# Reading a minibinder interface through its substitutions

The target is a translation elongation factor EFTu-like domain-containing protein from Chloroflexota.

Target sequence: MTVQDVFSIKGRGTVVTGRIESGTIAVGNEIRIQGKSSSKTAVVSGVEVLRKVTSQAQAGDDAGILLKDIGKEDVQSGDILTGSELDFSWKP

Starting minibinder: SSFRERARATLLRLLRGKAALFALFIVREASSVDEALRILEDADAPPEIKRQIRRALRRAKREIQ

Backbone model:
Amino acid sequence: MTVQDVFSIKGRGTVVTGRIESGTIAVGNEIRIQGKSSSKTAVVSGVEVLRKVTSQAQAGDDAGILLKDIGKEDVQSGDILTGSELDFSWKP
Amino acid sequence: SSFRERARATLLRLLRGKAALFALFIVREASSVDEALRILEDADAPPEIKRQIRRALRRAKREIQ
């Protein structure tokens, strides 16, 4: 997922928007935020998809992703969210 | 249904794209439309986006009452 927009909610975290390009992202997943020269991990705290009521976003969805532990300064438009290994390394 | 489900329906009718996505997060963090409006005012987002969401939340408040 390439980050299109970044919005901040004071005390609640940062919302990033974009289209999911591959895989699935759900609440509780750990994801990587890949910037130009830095990489940071975060846990997904919320997912919203306009066309459906869901707790996860799939490839092709336009989604908003809430990251509680990420400040506005930690992510910007153009950053890449990756989490293709979340299913392999994260077992609920 | 809860105010959140009813507000969500109104917001999705009135908003598109990123404004709709952000508004949905604001509502899920709130216990009332009035709280959602307060959360919105503290949010860091473009003024146009905040204006669109504020208008939609005010409409939702009217429709819920």
């Amino acid at each position: 997922m390439t980050v299109q927009d970044v919005f901040s909610i004071k005390g609640r975290g940062t919302v990033v928007t974009g289209r999911i390009e591959s895989g699935t992202i759900a609440v509780g997943n750990e994801i990587r935020i890949q910037g130009k020269s830095s990489s940071k991990t975060a846990v997904v705290s919320g997912v919203e998809v306009l066309r459906k009521v869901t707790s996860q976003a799939q490839a092709g969805d336009d989604a908003g992703i809430l990251l509680k532990d990420i400040g506005k300064e930690d992510v910007q438009s153009g950053d890449i969210l990756t989490g293709s290994e979340l299913d392999f390394s994260w077992k609920p | 249904s809860s105010f959140r489900e009813r507000a969500r329906a109104t917001l999705l009718r009135l908003l598109r794209g990123k404004a709709a996505l952000f508004a949905l997060f604001i509502v899920r963090e709130a216990s009332s439309v009035d709280e959602a409006l307060r959360i919105l005012e503290d949010a860091d987002a473009p003024p146009e986006i905040k204006r669109q969401i504020r208008r939609a939340l005010r409409r939702a408040k009217r429709e819920i009452q």

All structures and outcomes here are computed predictions, and none has been checked by experiment.

## 1. R8H and A43L

The first candidate makes the binder substitutions R8H and A43L, for a predicted loss against the starting design. In helix 1, binder R8 forms a salt bridge with target E48, whereas the shorter, mostly neutral histidine only grazes target V53. L43, in a binder loop, gains contact with target F7, but binder K18 and F22 lose some packing. Either substitution could be responsible, and the starting sequence remains the working design.

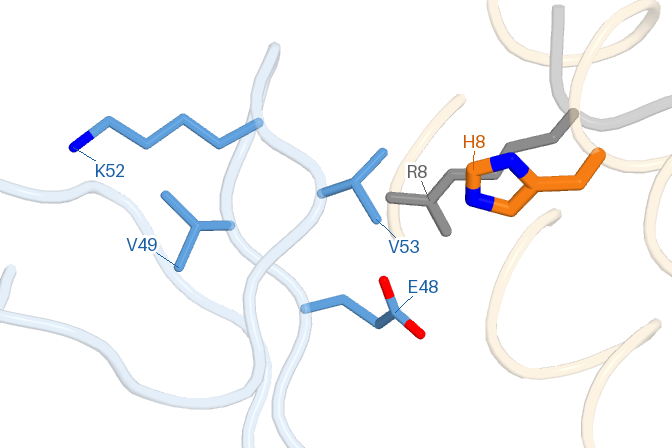
Binder R8H, with the old side chain in gray, the new one in orange, and target E48, V49, K52 and V53 in blue. These views use one predicted model apiece and draw its polar contacts as dashes; the discussion ignores those that don't recur across predictions.

## 2. L12V, K18E and E29D

Together, L12V, K18E and E29D leave the prediction about level and are not kept. In binder helix 2, K18E replaces a salt bridge to target D5 with a pairing of like charges, though it adds contact with target T17. Binder D29 preserves the salt bridge to target R12, and position 12 still just brushes target L50. Tolerance of this charge reversal suggests that the bridge to D5 is dispensable.

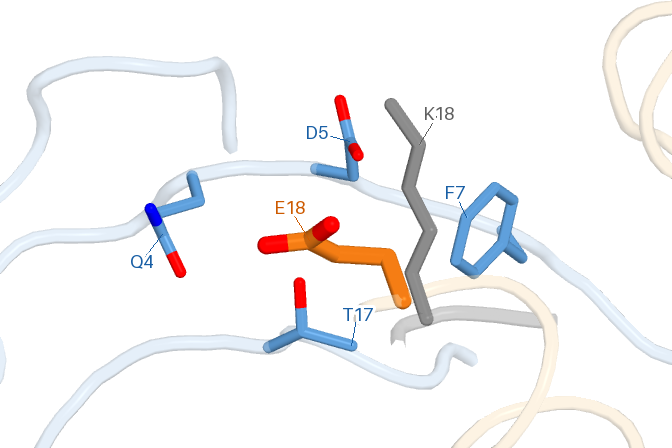
Binder K18E beside target Q4, D5, F7 and T17.

## 3. E29W and D44G

The calculation is essentially indifferent to E29W with D44G. Salt bridges to target R12 and K72 disappear, but the tryptophan lies against target I9, R12 and L66, which may compensate. Glycine at binder loop position 44 retains the hydrogen bond to target S8, since that bond joins two backbones. The working design stays as it is.

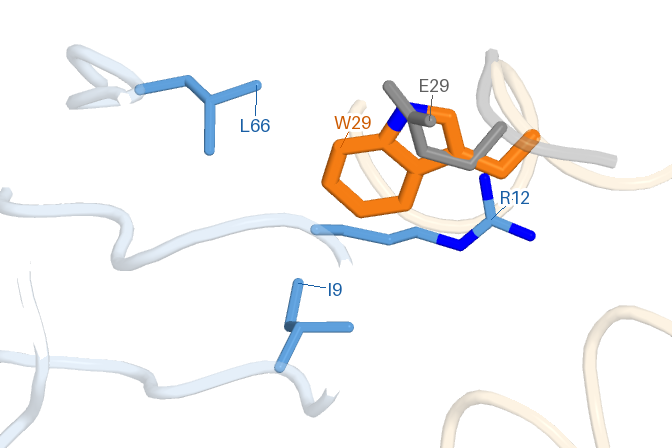
Binder E29W with target I9, R12 and L66.

## 4. K18E, L24F and F25R

Combining K18E, L24F and F25R brings a large predicted loss, and all three are dropped. The candidate cannot be placed reliably on the target, so only the old contacts offer clues. Binder F25 covers a largely nonpolar patch of target strands, including V15, G46, G64 and L66. Burying a charged arginine there is plausibly costly, although the other substitutions may contribute.

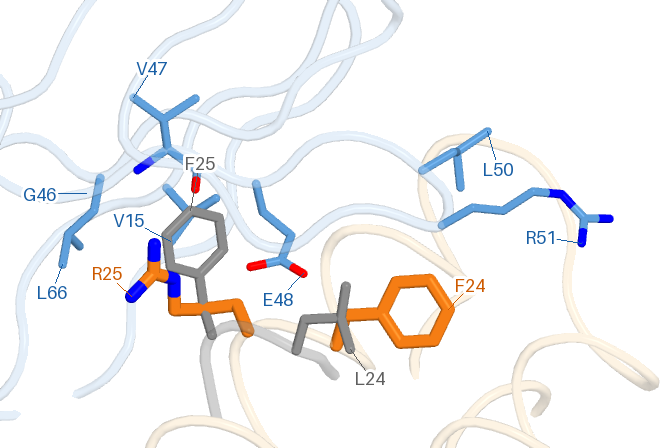
Binder F25R and L24F with target V15, G46, V47, E48, L50, R51 and L66.

## 5. L12F and L21A

L12F with L21A is predicted to destabilize the complex, so the working design is unchanged. Binder L21 reaches from helix 2 to target T17, E48, L50, A63 and G64, while alanine hardly reaches that surface. Binder F12 picks up contacts with target L50 and R51. A reasonable reading is that extra packing from helix 1 cannot replace the leucine's coverage of the strands.

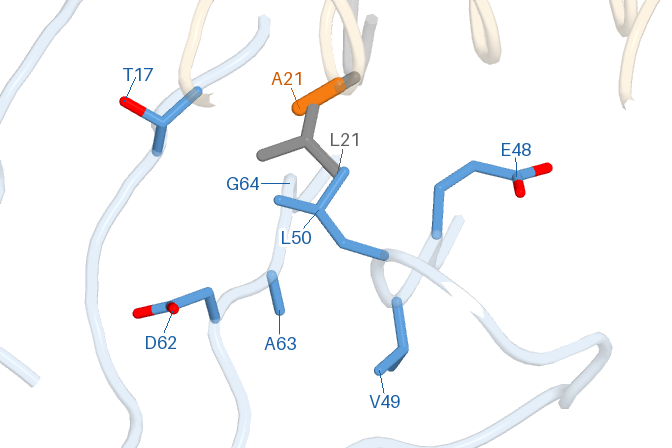
Binder L21A facing target T17, E48, V49, L50, D62, A63 and G64.

## 6. K18G and I39L

The pair K18G and I39L yields a predicted gain. In binder helix 3, L39 settles against target I9, which isoleucine only skimmed, perhaps because leucine branches farther from the backbone. Binder G18 gives up the salt bridge to target D5 and most contact with F7, while binder L21 adds contact with target V49. Better nonpolar packing may explain the gain, but neither substitution is tested alone. Both enter the working design.

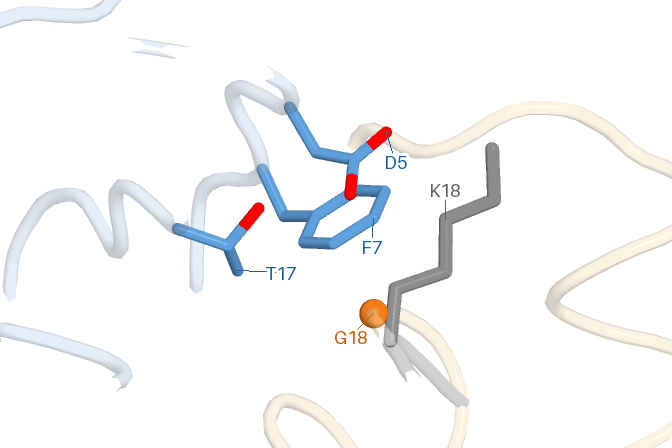
Binder K18G near target D5, F7 and T17.

## 7. G18A and R59Q

Adding G18A and R59Q makes no appreciable predicted difference, and neither is adopted here. The methyl group of binder A18 restores packing against target D5 and F7, while position 59, in helix 4, has no persistent target contact with either side chain. Alanine generally suits a helix better than glycine, but no net benefit shows in this pairing.

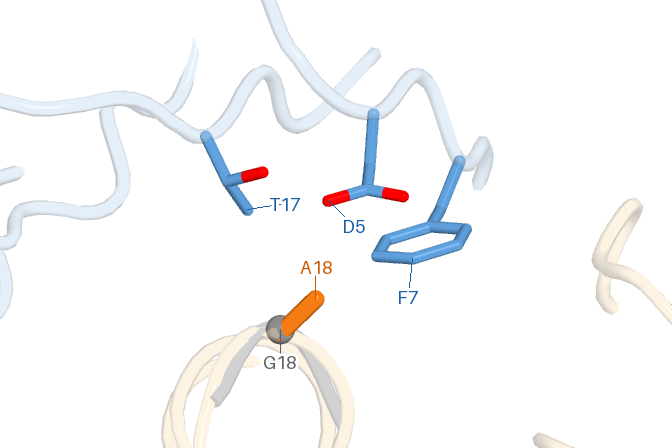
Binder G18A alongside target D5, F7 and T17.

## 8. F25D and R28E

F25D plus R28E is strongly disfavored by the calculation and is discarded. No dependable binding arrangement emerges. Aspartate would put a small, charged group on the nonpolar patch that binder F25 covers. Glutamate at 28 would face target E48, formerly the arginine's salt-bridge partner. Lost burial and charge repulsion are both credible causes.

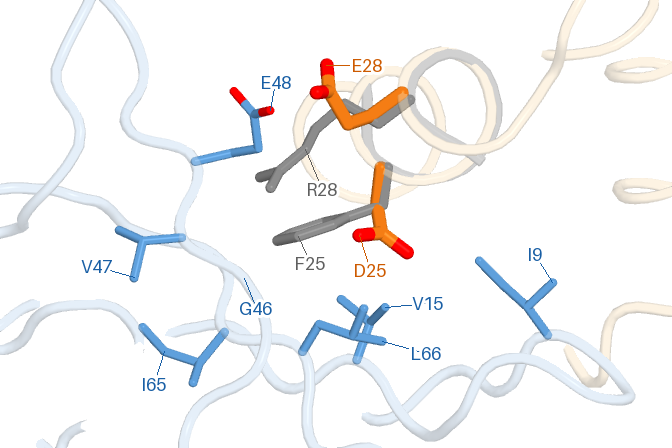
Binder F25D and R28E, superimposed on the working design's pose, with target I9, V15, G46, V47, E48, I65 and L66.

## 9. A43G and P46E

With A43G and P46E, predicted stability is about the same. Binder G43 makes only glancing contact with target S8 and K10, and E46 loses the proline's packing against target F7. Binder D44 gains a backbone hydrogen bond to target S8, while binder F22 loses contact with target V15. This binder loop seems to tolerate some change, but the pair is not carried forward.

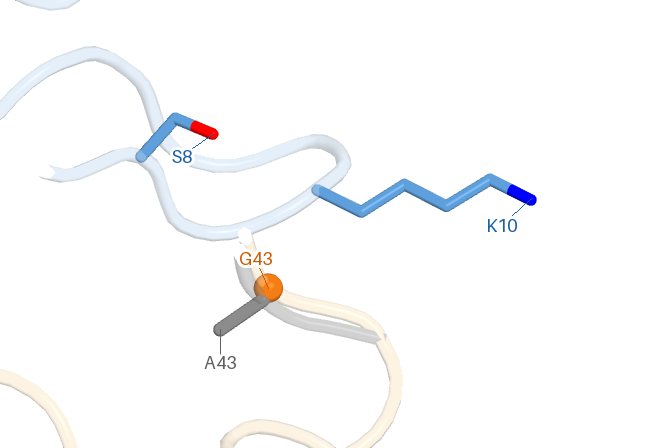
Binder A43G next to target S8 and K10.

## 10. F22Y and F25Y

Introducing F22Y and F25Y produces a predicted loss, so the working design keeps both phenylalanines. Binder Y22 hydrogen-bonds to the backbone of target S8 but loses packing with V15. Binder Y25 finds backbone partners, including target G46 and G64, but loses I65. A buried hydroxyl must shed its water, and the new bonds may not repay that cost. Which tyrosine matters more is unresolved.

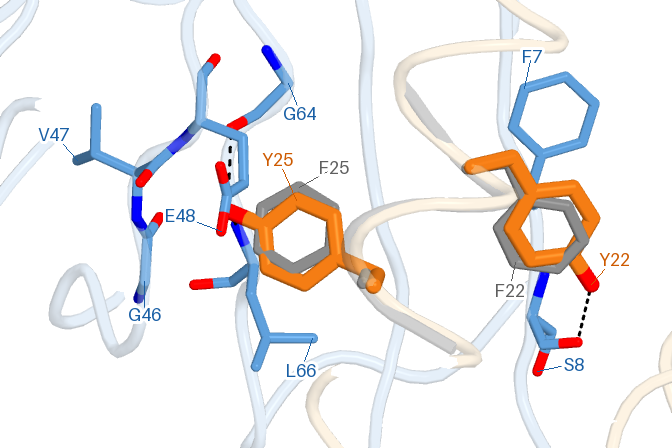
Binder F25Y and F22Y with target F7, S8, G46, V47, E48, G64 and L66.

## 11. G18A, F25M and D42E

G18A, F25M and D42E together are predicted to stabilize the complex, and all join the working design. Binder M25 contacts the same target residues as the phenylalanine, so a flexible nonpolar chain can evidently stand in for the ring. Binder A18 rests against target D5 and F7, and E42 keeps the contact with target K10.

Neighbors also adjust. Binder R8 gains a hydrogen bond to the backbone of target L50, while binder R28 exchanges its bonds to target V47 and E48 for one to the S45 backbone. G18A was neutral alongside R59Q, which hints at a role for the other substitutions without isolating either.

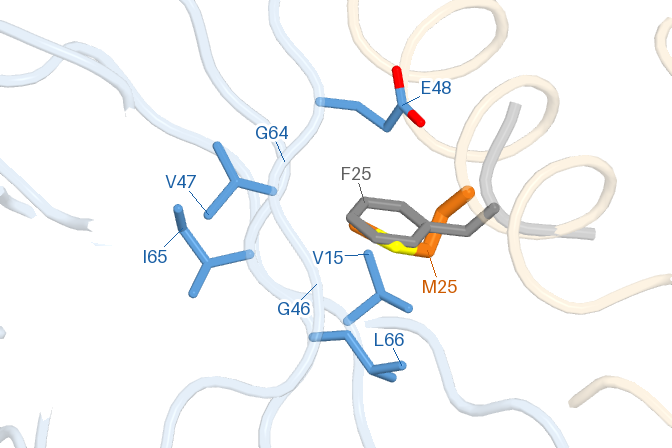
Binder F25M against target V15, G46, V47, E48, G64, I65 and L66.

## 12. L12V and L14E

The helix 1 substitutions L12V and L14E are favored by the calculation and become part of the working design. Binder V12 brushes target L50 much as leucine did, and position 14 has no lasting target contact before or after. Binder A20 does gain packing against target L50, but the contacts at the substituted positions do not explain the result.

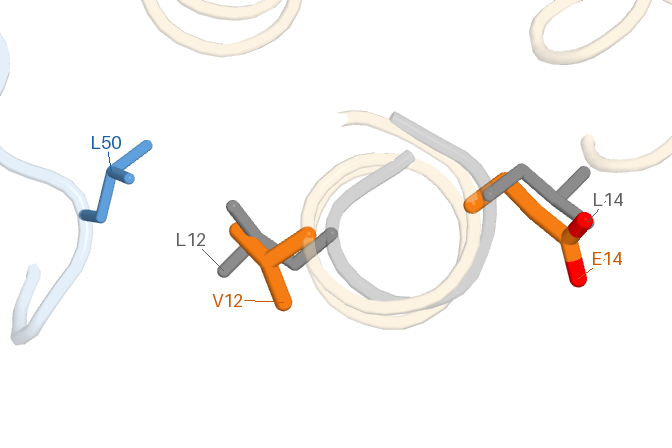
Binder L12V and L14E, shown with target L50.

## 13. R8E and L24A

R8E with L24A gives a large predicted loss and is set aside. In the working design, binder R8 pairs with target E48 and hydrogen-bonds to the backbone of target V49, L50 and K52. Glutamate cannot donate those bonds and brings a negative charge close to E48. Binder A24 also loses the leucine's contact with target L50, so both substitutions may weaken the same region.

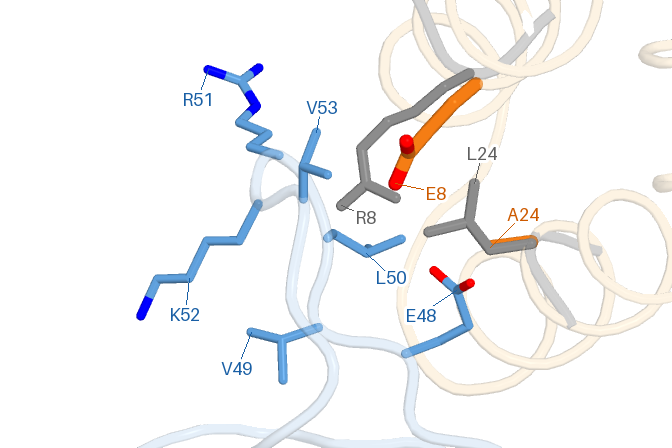
Binder R8E and L24A beside the target stretch from E48 to V53.

## 14. A18R, L21P and R28E

The candidate carrying A18R, L21P and R28E is predicted to destabilize the complex severely and is not kept. Binder P21 retains only faint contact with the target strands, and proline is also likely to distort helix 2. Binder E28 loses the hydrogen bond to target S45 and sits near the like-charged target E48. Binder R18 does form a salt bridge with target D5, but any benefit is outweighed.

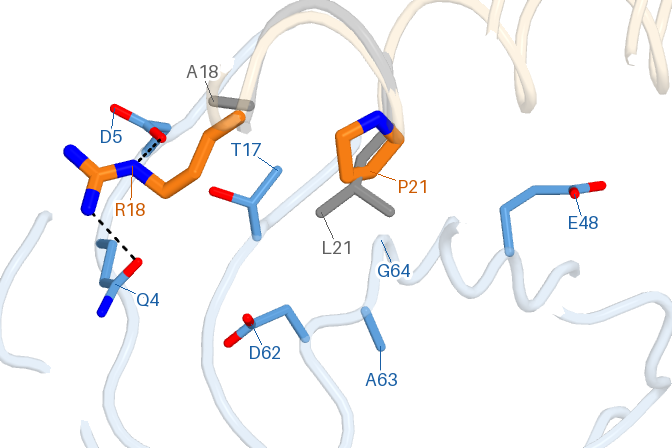
Binder L21P and A18R with target Q4, D5, T17, E48, D62, A63 and G64.

## 15. A18G, E29W and E42Y

A18G, E29W and E42Y are heavily disfavored as a set, leaving the working design in place. Binder W29 lies against target I9, R12 and L66 but forfeits the salt bridge and backbone hydrogen bond to R12. Binder G18 and Y42 touch the target only lightly, where their predecessors packed against it.

E29W was part of a neutral candidate earlier, and glycine at 18 was part of a gain. The loss may therefore reflect E42Y, the changed background or several weakened contacts adding up.

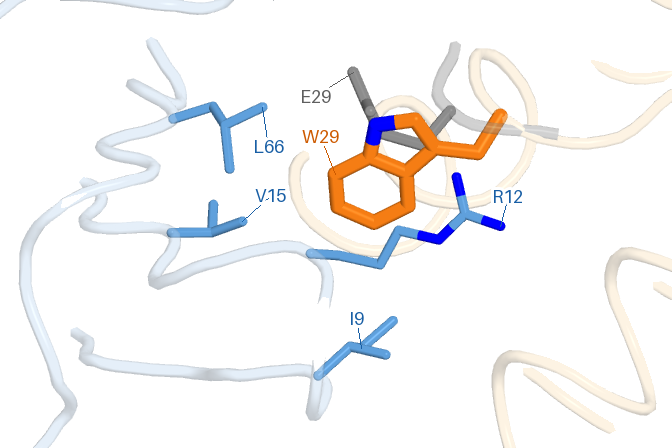
Binder E29W among target I9, R12, V15 and L66.

## 16. R8G and L21G

Making R8G and L21G leads to a steep predicted loss, and neither is retained. Both positions lose all steady contact with the target: the arginine's polar network around target E48 is gone, as is the leucine's packing on target T17, V49, L50, D62 and A63. Glycine may also loosen both helices. The result agrees with earlier losses involving these positions, without separating their effects.

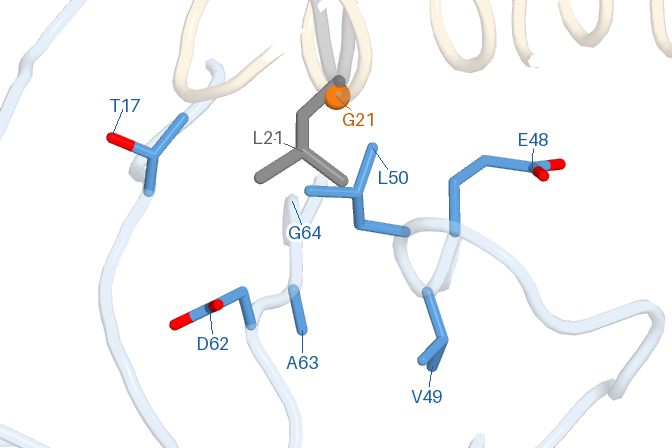
Binder L21G opposite target T17, E48, V49, L50, D62, A63 and G64.

## 17. R8D and E29Q

R8D combined with E29Q is predicted to destabilize the complex greatly, so the working design stands. Binder D8, short and negatively charged, keeps none of the arginine's contacts. Binder Q29 preserves the backbone hydrogen bond to target R12 and the packing on R12 and L66, losing only the salt bridge. That contrast makes position 8 the likelier cause, though this remains an inference.

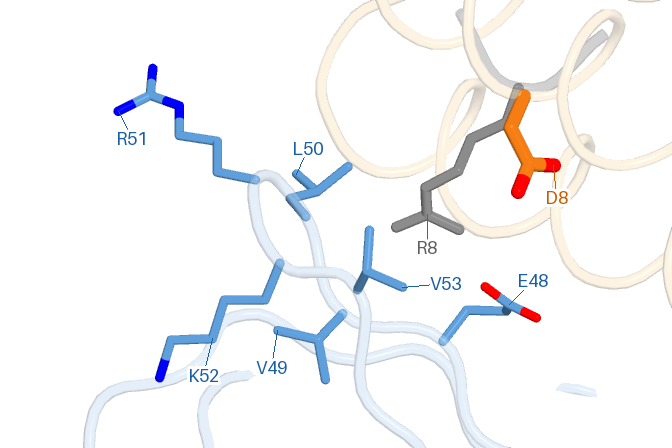
Binder R8D with target E48, V49, L50, R51, K52 and V53.

## The resulting design and what the target wants

The best design overall is candidate 12, a large predicted gain over the start with a confidently modelled interface. Its net substitutions are L12V, L14E, K18A, F25M, I39L and D42E.

Final sequence: SSFRERARATLVRELRGAAALFALMIVREASSVDEALRLLEEADAPPEIKRQIRRALRRAKREIQ

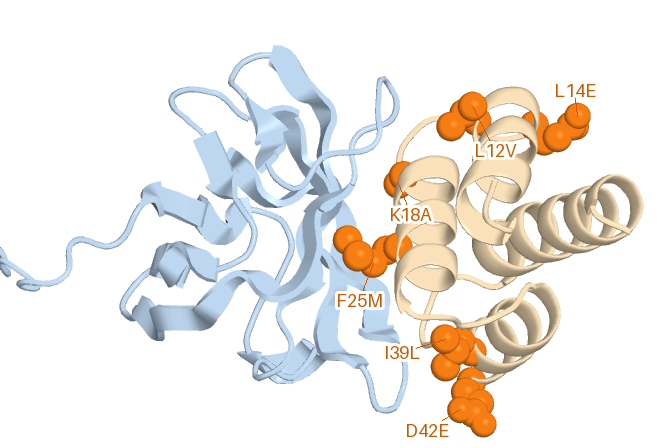
The whole final complex, with the target in pale blue, the binder in pale orange and side chains that differ from the start as orange spheres.

The predictions favor a nonpolar face on binder helix 2, laid across the target's strands. Leucine at 21 covers the area around target T17, L50 and A63, and phenylalanine at 22 meets target F7, I9 and V15. Methionine or phenylalanine at 25 fills the patch over target G46 and G64. Binder A20 and L24 extend this face toward target L50, and binder I26 and L39 toward target I9.

Around that core, the calculation favors arginine at binder position 8, where it can reach both target E48 and the nearby backbone. Every candidate that replaces it fares worse, although each carries another substitution too. Binder R28 hydrogen-bonds to the target backbone, and the acidic binder residues E29 and E35 complement target R12. Binder position 18 needs no salt bridge and does well with alanine, while loop positions 43, 44 and 46 tolerate some variation.

The predictions argue against charged residues at binder position 25, acidic residues at 8 or 28 near target E48, and alanine, glycine or proline at 21. They also disfavor tyrosines at 22 and 25 together, despite the added hydrogen bonds. What they favor is a well-filled nonpolar center with complementary charges around its edge.